Redesign of a Minibinder Against a DUF4377 Protein

The target was a bacterial DUF4377 domain-containing protein. Its binding site lay mostly on β-strands and mixed hydrophobic side chains with lysine and arginine.

Target sequence: MTVHAMPYVLRKIIIADHQVDCVGVAPQSCLLTKPAEQANADWEYRYSGIEGFDFEPNYEYTLLIKNTPISNPPADASSIHSTLIKVIEKQKTKS

Starting 63-residue minibinder: SLEELLAKMKKGLPMTEEQMIMLVLVMTEMERMLKNGVNSKKVKRMLRRFRREHEREQRQFMQ

Predicted structure:
């Protein structure tokens, strides 16, 4: 009786107004994110993209995203696929 | 549709993805109201209930 529904998780995250240089498989840019529920948390590096989200510098975002597992992920890639559900807030900053 | 979500919460029935999205968006609005100085015991109580329901549904998928 296996149901074919894929599991998912909804997350609210904050995206900083700038990217930073980082090293994944090769040198790249990383988003800086943190859980919306932990606004005082340190920024975390995010190496993977969010489908449907086009980052624009000088804006801080609060996003609702859907995370789904990737069935057969490549060895050098994320096991989680992230999709933008809604831009909850997009706030221009001065930096 | 909000009525359907509330009925399912009362009965403990599983939610669709669309209903879970609505739940999170409603919770977000309640959080904004409280942050903006709305002092309502009803809003605080509803938010706690919504958070409990959200957590219950997420446990089925998060492990």
């Amino acid at each position: 009786m296996t149901v074919h529904a894929m599991p998912y998780v909804l997350r609210k995250i904050i995206i900083a107004d700038h990217q930073v240089d980082c090293v994944g498989v090769a040198p790249q840019s990383c988003l800086l994110t943190k859980p919306a529920e932990q606004a005082n948390a340190d920024w975390e590096y995010r190496y993977s993209g969010i489908e449907g989200f086009d980052f624009e510098p000088n804006y801080e975002y609060t996003l609702l995203i859907k995370n789904t597992p990737i069935s057969n992920p490549p060895a050098d890639a994320s096991s989680i696929h992230s999709t933008l559900i809604k831009v909850i807030e997009k706030q221009k900053t001065k930096s | 549709s909000l009525e359907e979500l509330l009925a399912k919460m009362k009965k403990g029935l599983p939610m669709t993805e669309e209903q879970m999205i609505m739940l999170v968006l409603v919770m977000t609005e309640m959080e904004r109201m409280l942050k903006n100085g709305v002092n309502s015991k009803k809003v605080k109580r509803m938010l706690r209930r919504f958070r409990r329901e959200h957590e219950r549904e997420q446990r089925q998928f998060m492990q």

On binder helix 2, Ile21 packed against target Leu10 and Ile85, Val24 against target Lys12 and Leu64, and Leu25 against target Lys86 and Ile88. Binder Glu17 and Glu31 formed salt bridges with target Lys66 and Lys12, respectively. On helix 3, Gln58 touched target Val9, and Phe61 touched target Pro7 and Tyr8.

Every structure and binding outcome described here came from computation, not experiment. Each trial modified the current lead, the best design so far, and was compared with it.

Trial 1. Glu17Gly/Val24Ala/Arg32Lys altered the salt bridge partner of target Lys66, the valine against target Lys12 and Leu64, and an arginine that grazed target Ile88 and Glu89. For this variant, predicted binding deteriorated sharply, and no reliable pose emerged. Loss of the salt bridge and of packing was a plausible cause, though the mutations were not separated.

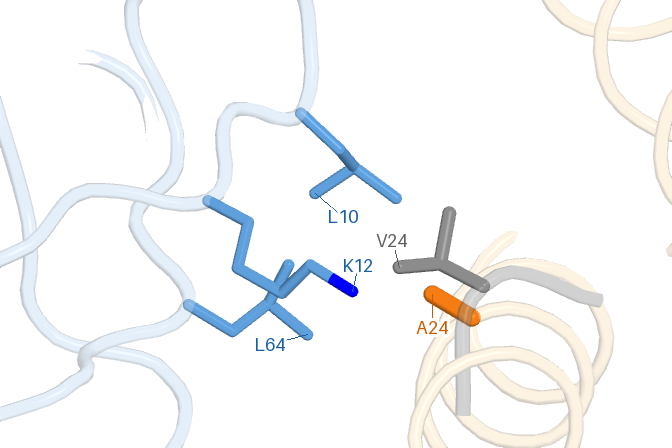
Val24Ala is shown with target Leu10, Lys12 and Leu64, with the old side chain gray, the new one orange and target residues blue. Throughout, dashed lines are the polar contacts of just the one model drawn; the text goes by what most predictions agree on, which may be fewer bonds.

Trial 2. Lys10Ile changed a helix 1 residue that had no persistent target contact. It was expected to strengthen the complex, and the variant became the current lead. Ile10 made no persistent contact either, but the pose shifted: binder His54 gained a hydrogen bond to the target Leu10 backbone, Gln58 reached target Arg11, and Phe61 exchanged target Pro7 for Val9. The benefit was presumably indirect, through a better seating of helix 3.

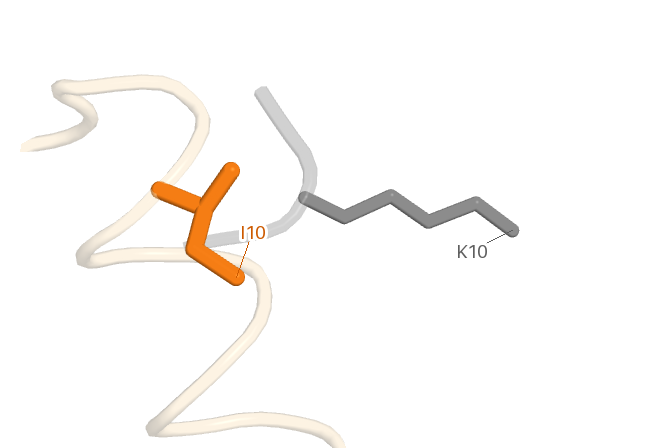
Lys10Ile is shown with the old binder laid onto the new pose and no target residue near enough to draw.

Trial 3. Glu53Ala/His54Val/Glu57Tyr changed helix 3, where Glu53 had no lasting contact, His54 hydrogen-bonded to target Leu10, and Glu57 touched target Met6. The variant was predicted to bind less tightly than the current lead and was discarded. None of the new residues engaged the target, and binder Phe61 slipped from target Tyr8 and Val9 to Pro7. Giving up the contacts at positions 54 and 57 without replacing them may have been responsible.

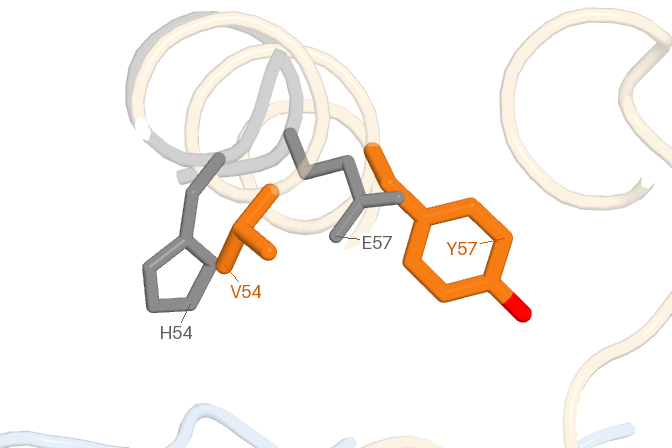
His54Val/Glu57Tyr is shown with the old binder superimposed on the new pose.

Trial 4. Gln58Phe replaced a glutamine that packed against target Val9 and Arg11 and hydrogen-bonded to the target Leu10 backbone. In the model, it seemed to hurt binding badly. Phe58 found no stable contact, the pose shifted, and binder His54 lost its hydrogen bond. New contacts elsewhere did not compensate, suggesting that a wholly nonpolar side chain suited this partly polar spot poorly.

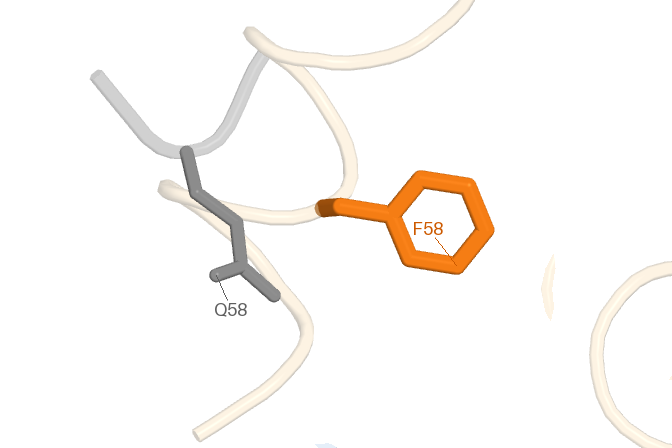
Gln58Phe is shown with the old binder laid onto the new pose.

Trial 5. Val24Tyr/Thr28Lys/His54Ile replaced the valine against target Leu10, Lys12 and Leu64, the threonine hydrogen-bonded to target Lys12, and the histidine bonded to the target Leu10 backbone. For this variant, computed binding deteriorated greatly. The binder adopted a different pose, with Tyr24 on target Met6, Pro7, Pro69 and Ser71, Lys28 grazing target Ser71, and Ile54 on target Pro7. A bulky ring and a positive charge near target Lys12 may both have disfavored the original pose.

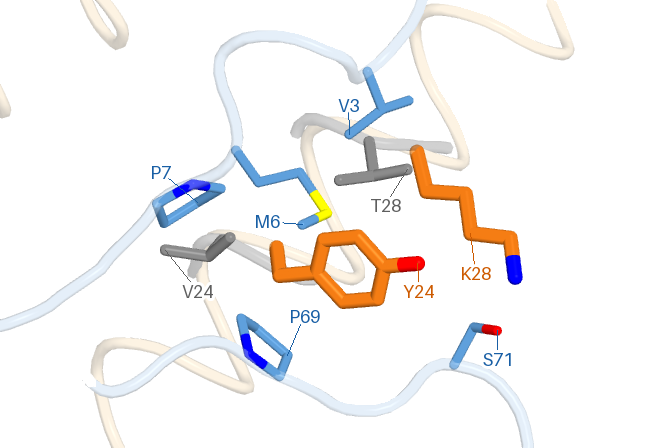
Val24Tyr/Thr28Lys is shown with target Val3, Met6, Pro7, Pro69 and Ser71, the old binder laid onto the new pose.

Trial 6. Glu57Gln neutralized the helix 3 residue lying against target Met6. It was expected to strengthen the complex and was carried forward. Gln57 kept that contact, and binder Thr28 gained packing against target Lys12. An uncharged amide may sit more comfortably beside methionine, although the contacts explained little of the gain.

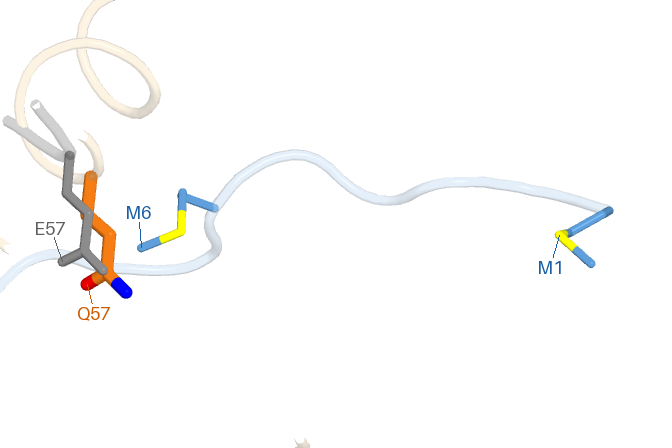
Glu57Gln is shown with target Met1 and Met6.

Trial 7. Glu17Ile replaced the helix 2 glutamate that packed against target Tyr8 and Lys66 and paired with the latter's charge. Taken alone, it was predicted to make binding much weaker than in the current lead. Ile17 still touched both residues but could form no salt bridge, and binder Met20, Leu25 and His54 lost contacts. Packing alone apparently could not substitute for the charge pair.

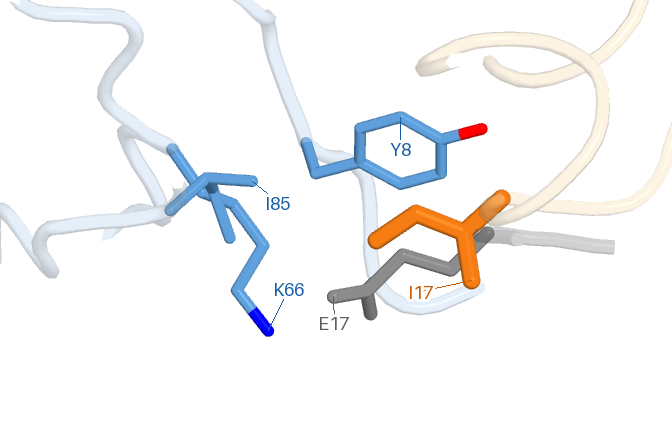
Glu17Ile is shown with target Tyr8, Lys66 and Ile85.

Trial 8. Leu13Glu put a charge on a binder loop position with no lasting target contact. It seemed neutral for modelled binding and was not retained. Glu13 also stayed off the interface, which probably explained the tolerance, although binder Thr28 lost its packing against target Lys12.

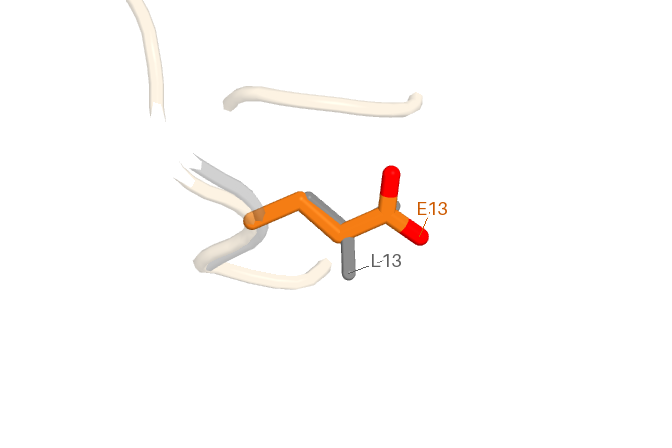
Leu13Glu is shown with no target residue near enough to draw.

Trial 9. Glu17Tyr/Met20Gly/Arg32Gln altered helix 2 residues that, respectively, paired with target Lys66, covered target Leu10 and brushed target Ile88. For this variant, predicted binding fell steeply. In a shifted pose, Tyr17 packed against target Tyr8 and Lys66 without a salt bridge, Gly20 scarcely reached target Leu10, and Gln32 made no regular contact. The missing charge pair fitted trial 7, though glycine may also have cost packing and helix stability.

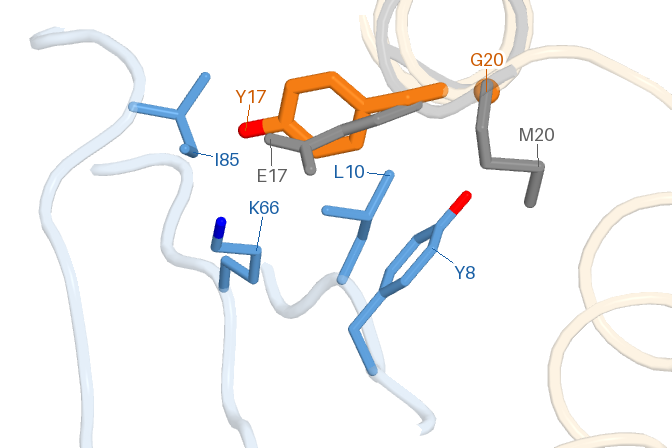
Glu17Tyr/Met20Gly is shown with target Tyr8, Leu10, Lys66 and Ile85.

Trial 10. Lys11Ala/Val26Gly/His54Asp changed noncontacting residues in helices 1 and 2, along with the histidine bonded to the target Leu10 backbone. The combination was expected to strengthen the complex and became the current lead. Asp54 traded the hydrogen bond for a salt bridge with target Arg11, while lying near the like charge of target Glu37. The new pair may have outweighed both that repulsion and the packing lost by binder Met20 and Thr28, but no mutation was tested alone.

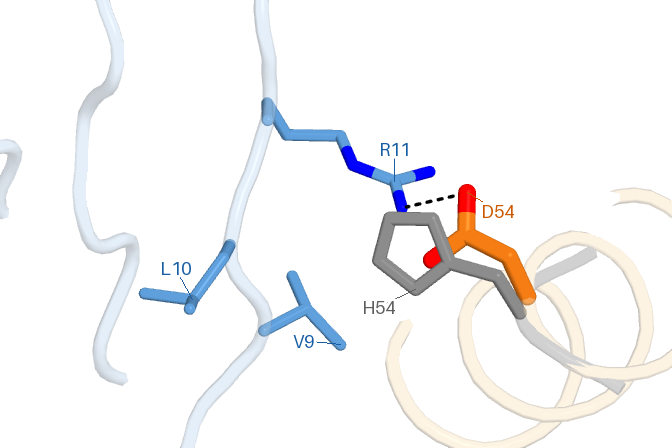
His54Asp is shown with target Val9, Leu10 and Arg11.

Trial 11. Phe61Asn replaced the helix 3 ring nestled among target Met6, Tyr8, Val9, Asn67, Thr68, Pro69 and Ile80. This variant was predicted to bind far less tightly than the current lead. Asn61 held no stable contact, the pose shifted, and binder Gln57 and Gln60 left target Met6. A small polar amide probably could not fill this largely hydrophobic patch.

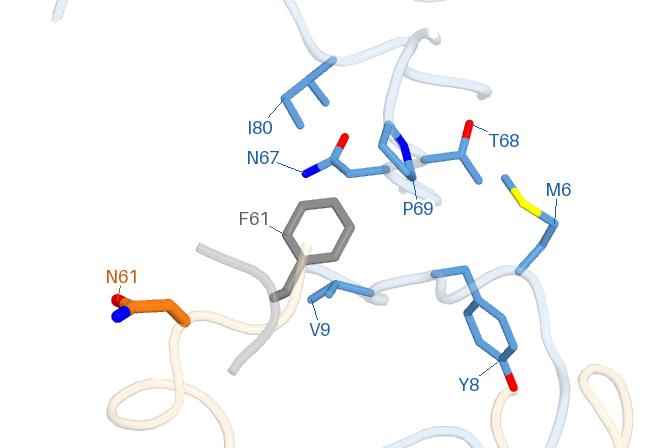
Phe61Asn is shown with target Met6, Tyr8, Val9, Asn67, Thr68, Pro69 and Ile80.

Trial 12. Phe61Pro substituted proline for the ring on that same patch. It seemed to hurt computed binding severely. Pro61 did not engage the target, and in the shifted pose binder Val24 lost target Leu10 and Lys12. Proline presumably lacked the reach of phenylalanine and may also have distorted the helix end.

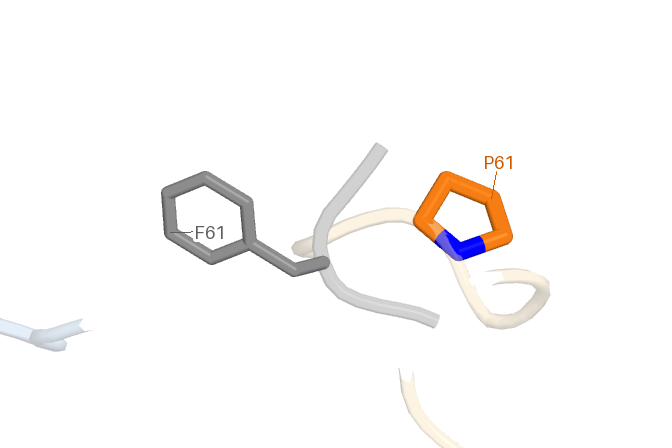
Phe61Pro is shown with the old binder superimposed on the new pose.

Trial 13. Thr16Ser/Gln19Glu/Met30Leu changed a loop threonine that brushed target Tyr8 and two helix 2 residues outside the interface. For this variant, predicted binding persisted about unchanged, and the current lead stood. Ser16 kept the light contact while Glu19 and Leu30 gained none, so the changes were probably too peripheral to matter.

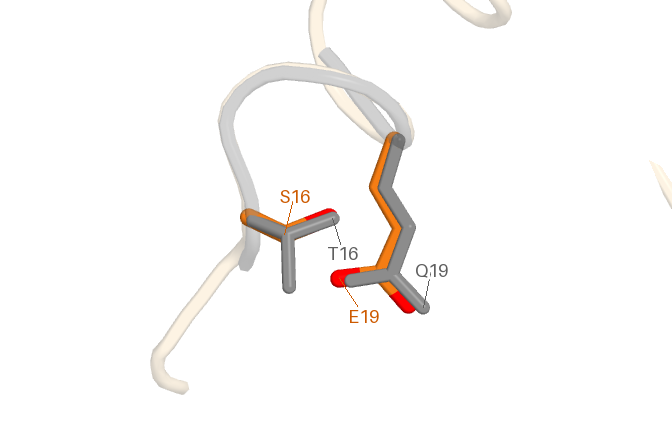
Thr16Ser/Gln19Glu is shown with no target residue near enough to draw.

Trial 14. Phe61Ser put serine in place of the ring lying between target Tyr8, Pro69 and their neighbors. It was expected to weaken the complex greatly. Ser61 made no lasting contact, and binder Asp54 lost its salt bridge with target Arg11. As with asparagine and proline, binder Val24 and Gln57 also lost contacts, suggesting that the ring anchored the wider interface.

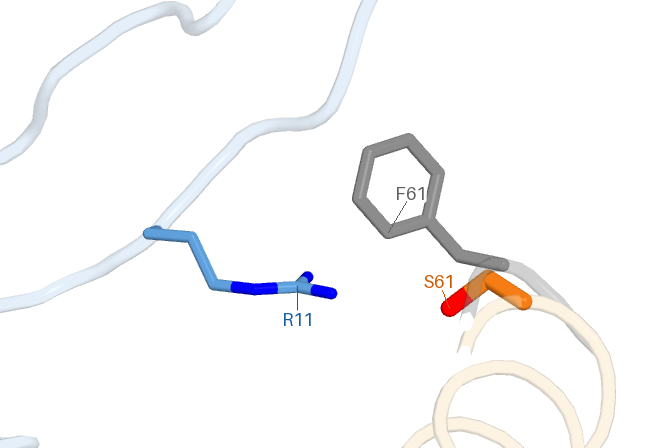
Phe61Ser is shown with target Arg11, the old binder laid onto the new pose.

Trial 15. Gln63Ser shortened the binder's C-terminal side chain, which had no persistent target contact. The variant was predicted to bind about as tightly as the current lead and was not kept. Ser63 likewise stayed free, so this position probably contributed little.

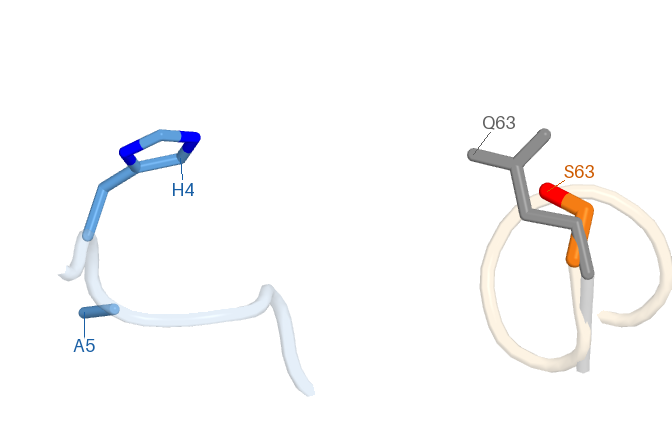
Gln63Ser is shown with target His4 and Ala5.

Trial 16. Gln58Tyr replaced a glutamine that by now packed against and hydrogen-bonded to target Arg11. It seemed neutral for predicted binding, leaving the current lead in place. Tyr58 packed against target Val9 and Arg11, perhaps offsetting the lost hydrogen bond. An aromatic ring could therefore fit, and the contrast with phenylalanine in trial 4 may have reflected tyrosine's polar hydroxyl or the intervening mutations.

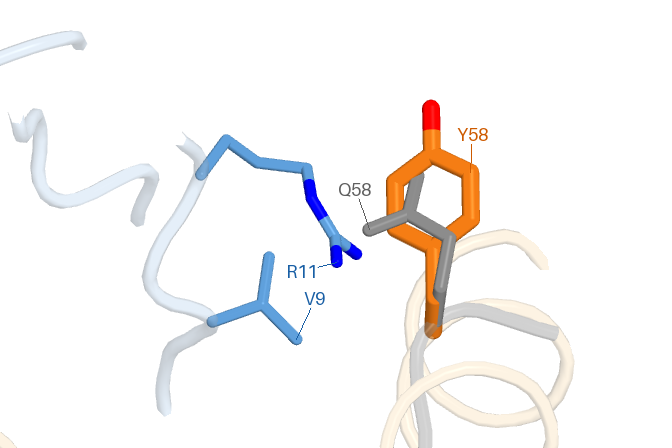
Gln58Tyr is shown with target Val9 and Arg11.

Trial 17. Arg32Lys exchanged basic residues at a helix 2 position that grazed target Ile88. For this variant, modelled binding stayed about the same, and the mutation was not adopted. Lys32 only brushed target Ile88 and Glu89. This tolerance suggested that the loss in trial 1 arose from Glu17Gly, Val24Ala or both.

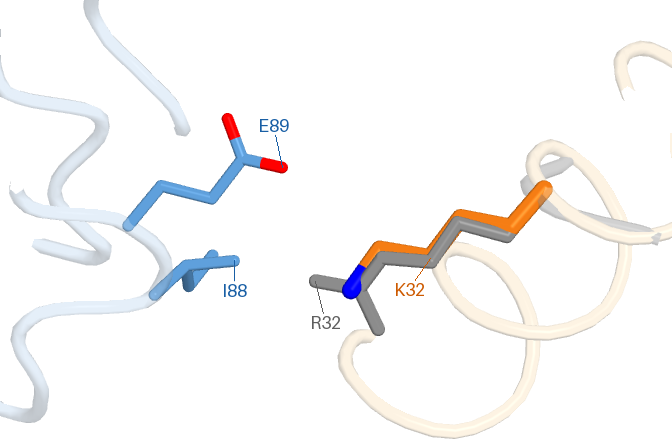
Arg32Lys is shown with target Ile88 and Glu89.

The best design came from trial 10 and carried Lys10Ile/Lys11Ala/Val26Gly/His54Asp/Glu57Gln. Its interface was modelled with confidence, and it was predicted to bind far better than the starting design.

Final sequence: SLEELLAKMIAGLPMTEEQMIMLVLGMTEMERMLKNGVNSKKVKRMLRRFRREDERQQRQFMQ

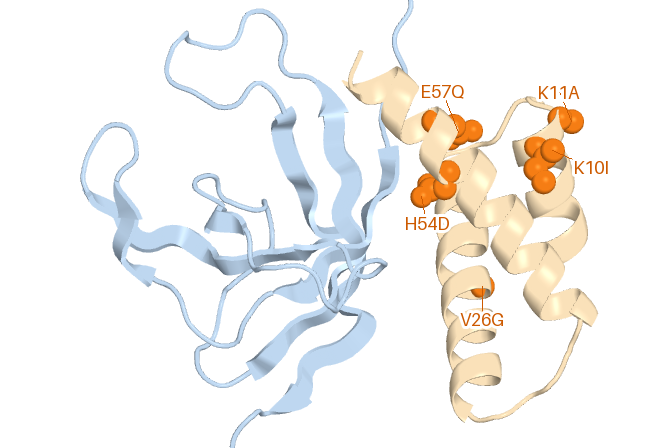
The final complex is shown with the target pale blue, the binder pale orange and side chains that differ from the start as orange spheres.

Overall, the predictions favored two binder residues most clearly: Phe61, whose ring filled the patch around target Tyr8, Pro69 and Ile80, and Glu17, whose charge met target Lys66. The preferred helix 2 also retained aliphatic Ile21, Val24 and Leu25 against the target strands, with Thr28 and Glu31 as polar partners for target Lys12, although none of these was tested singly. On helix 3, the models favored neutral Gln57 beside target Met6 and accepted glutamine or tyrosine at position 58. Asp54, facing target Arg11, was supported only as part of a combination, and binder Ile10 appeared to help from outside the interface.

The changes to avoid, by these predictions, were small residues at binder position 61, loss of the negative charge at 17 and phenylalanine at 58. Combined mutations argued more tentatively against hydrophobic residues at 54 and against pairing bulk at 24 with a positive charge at 28.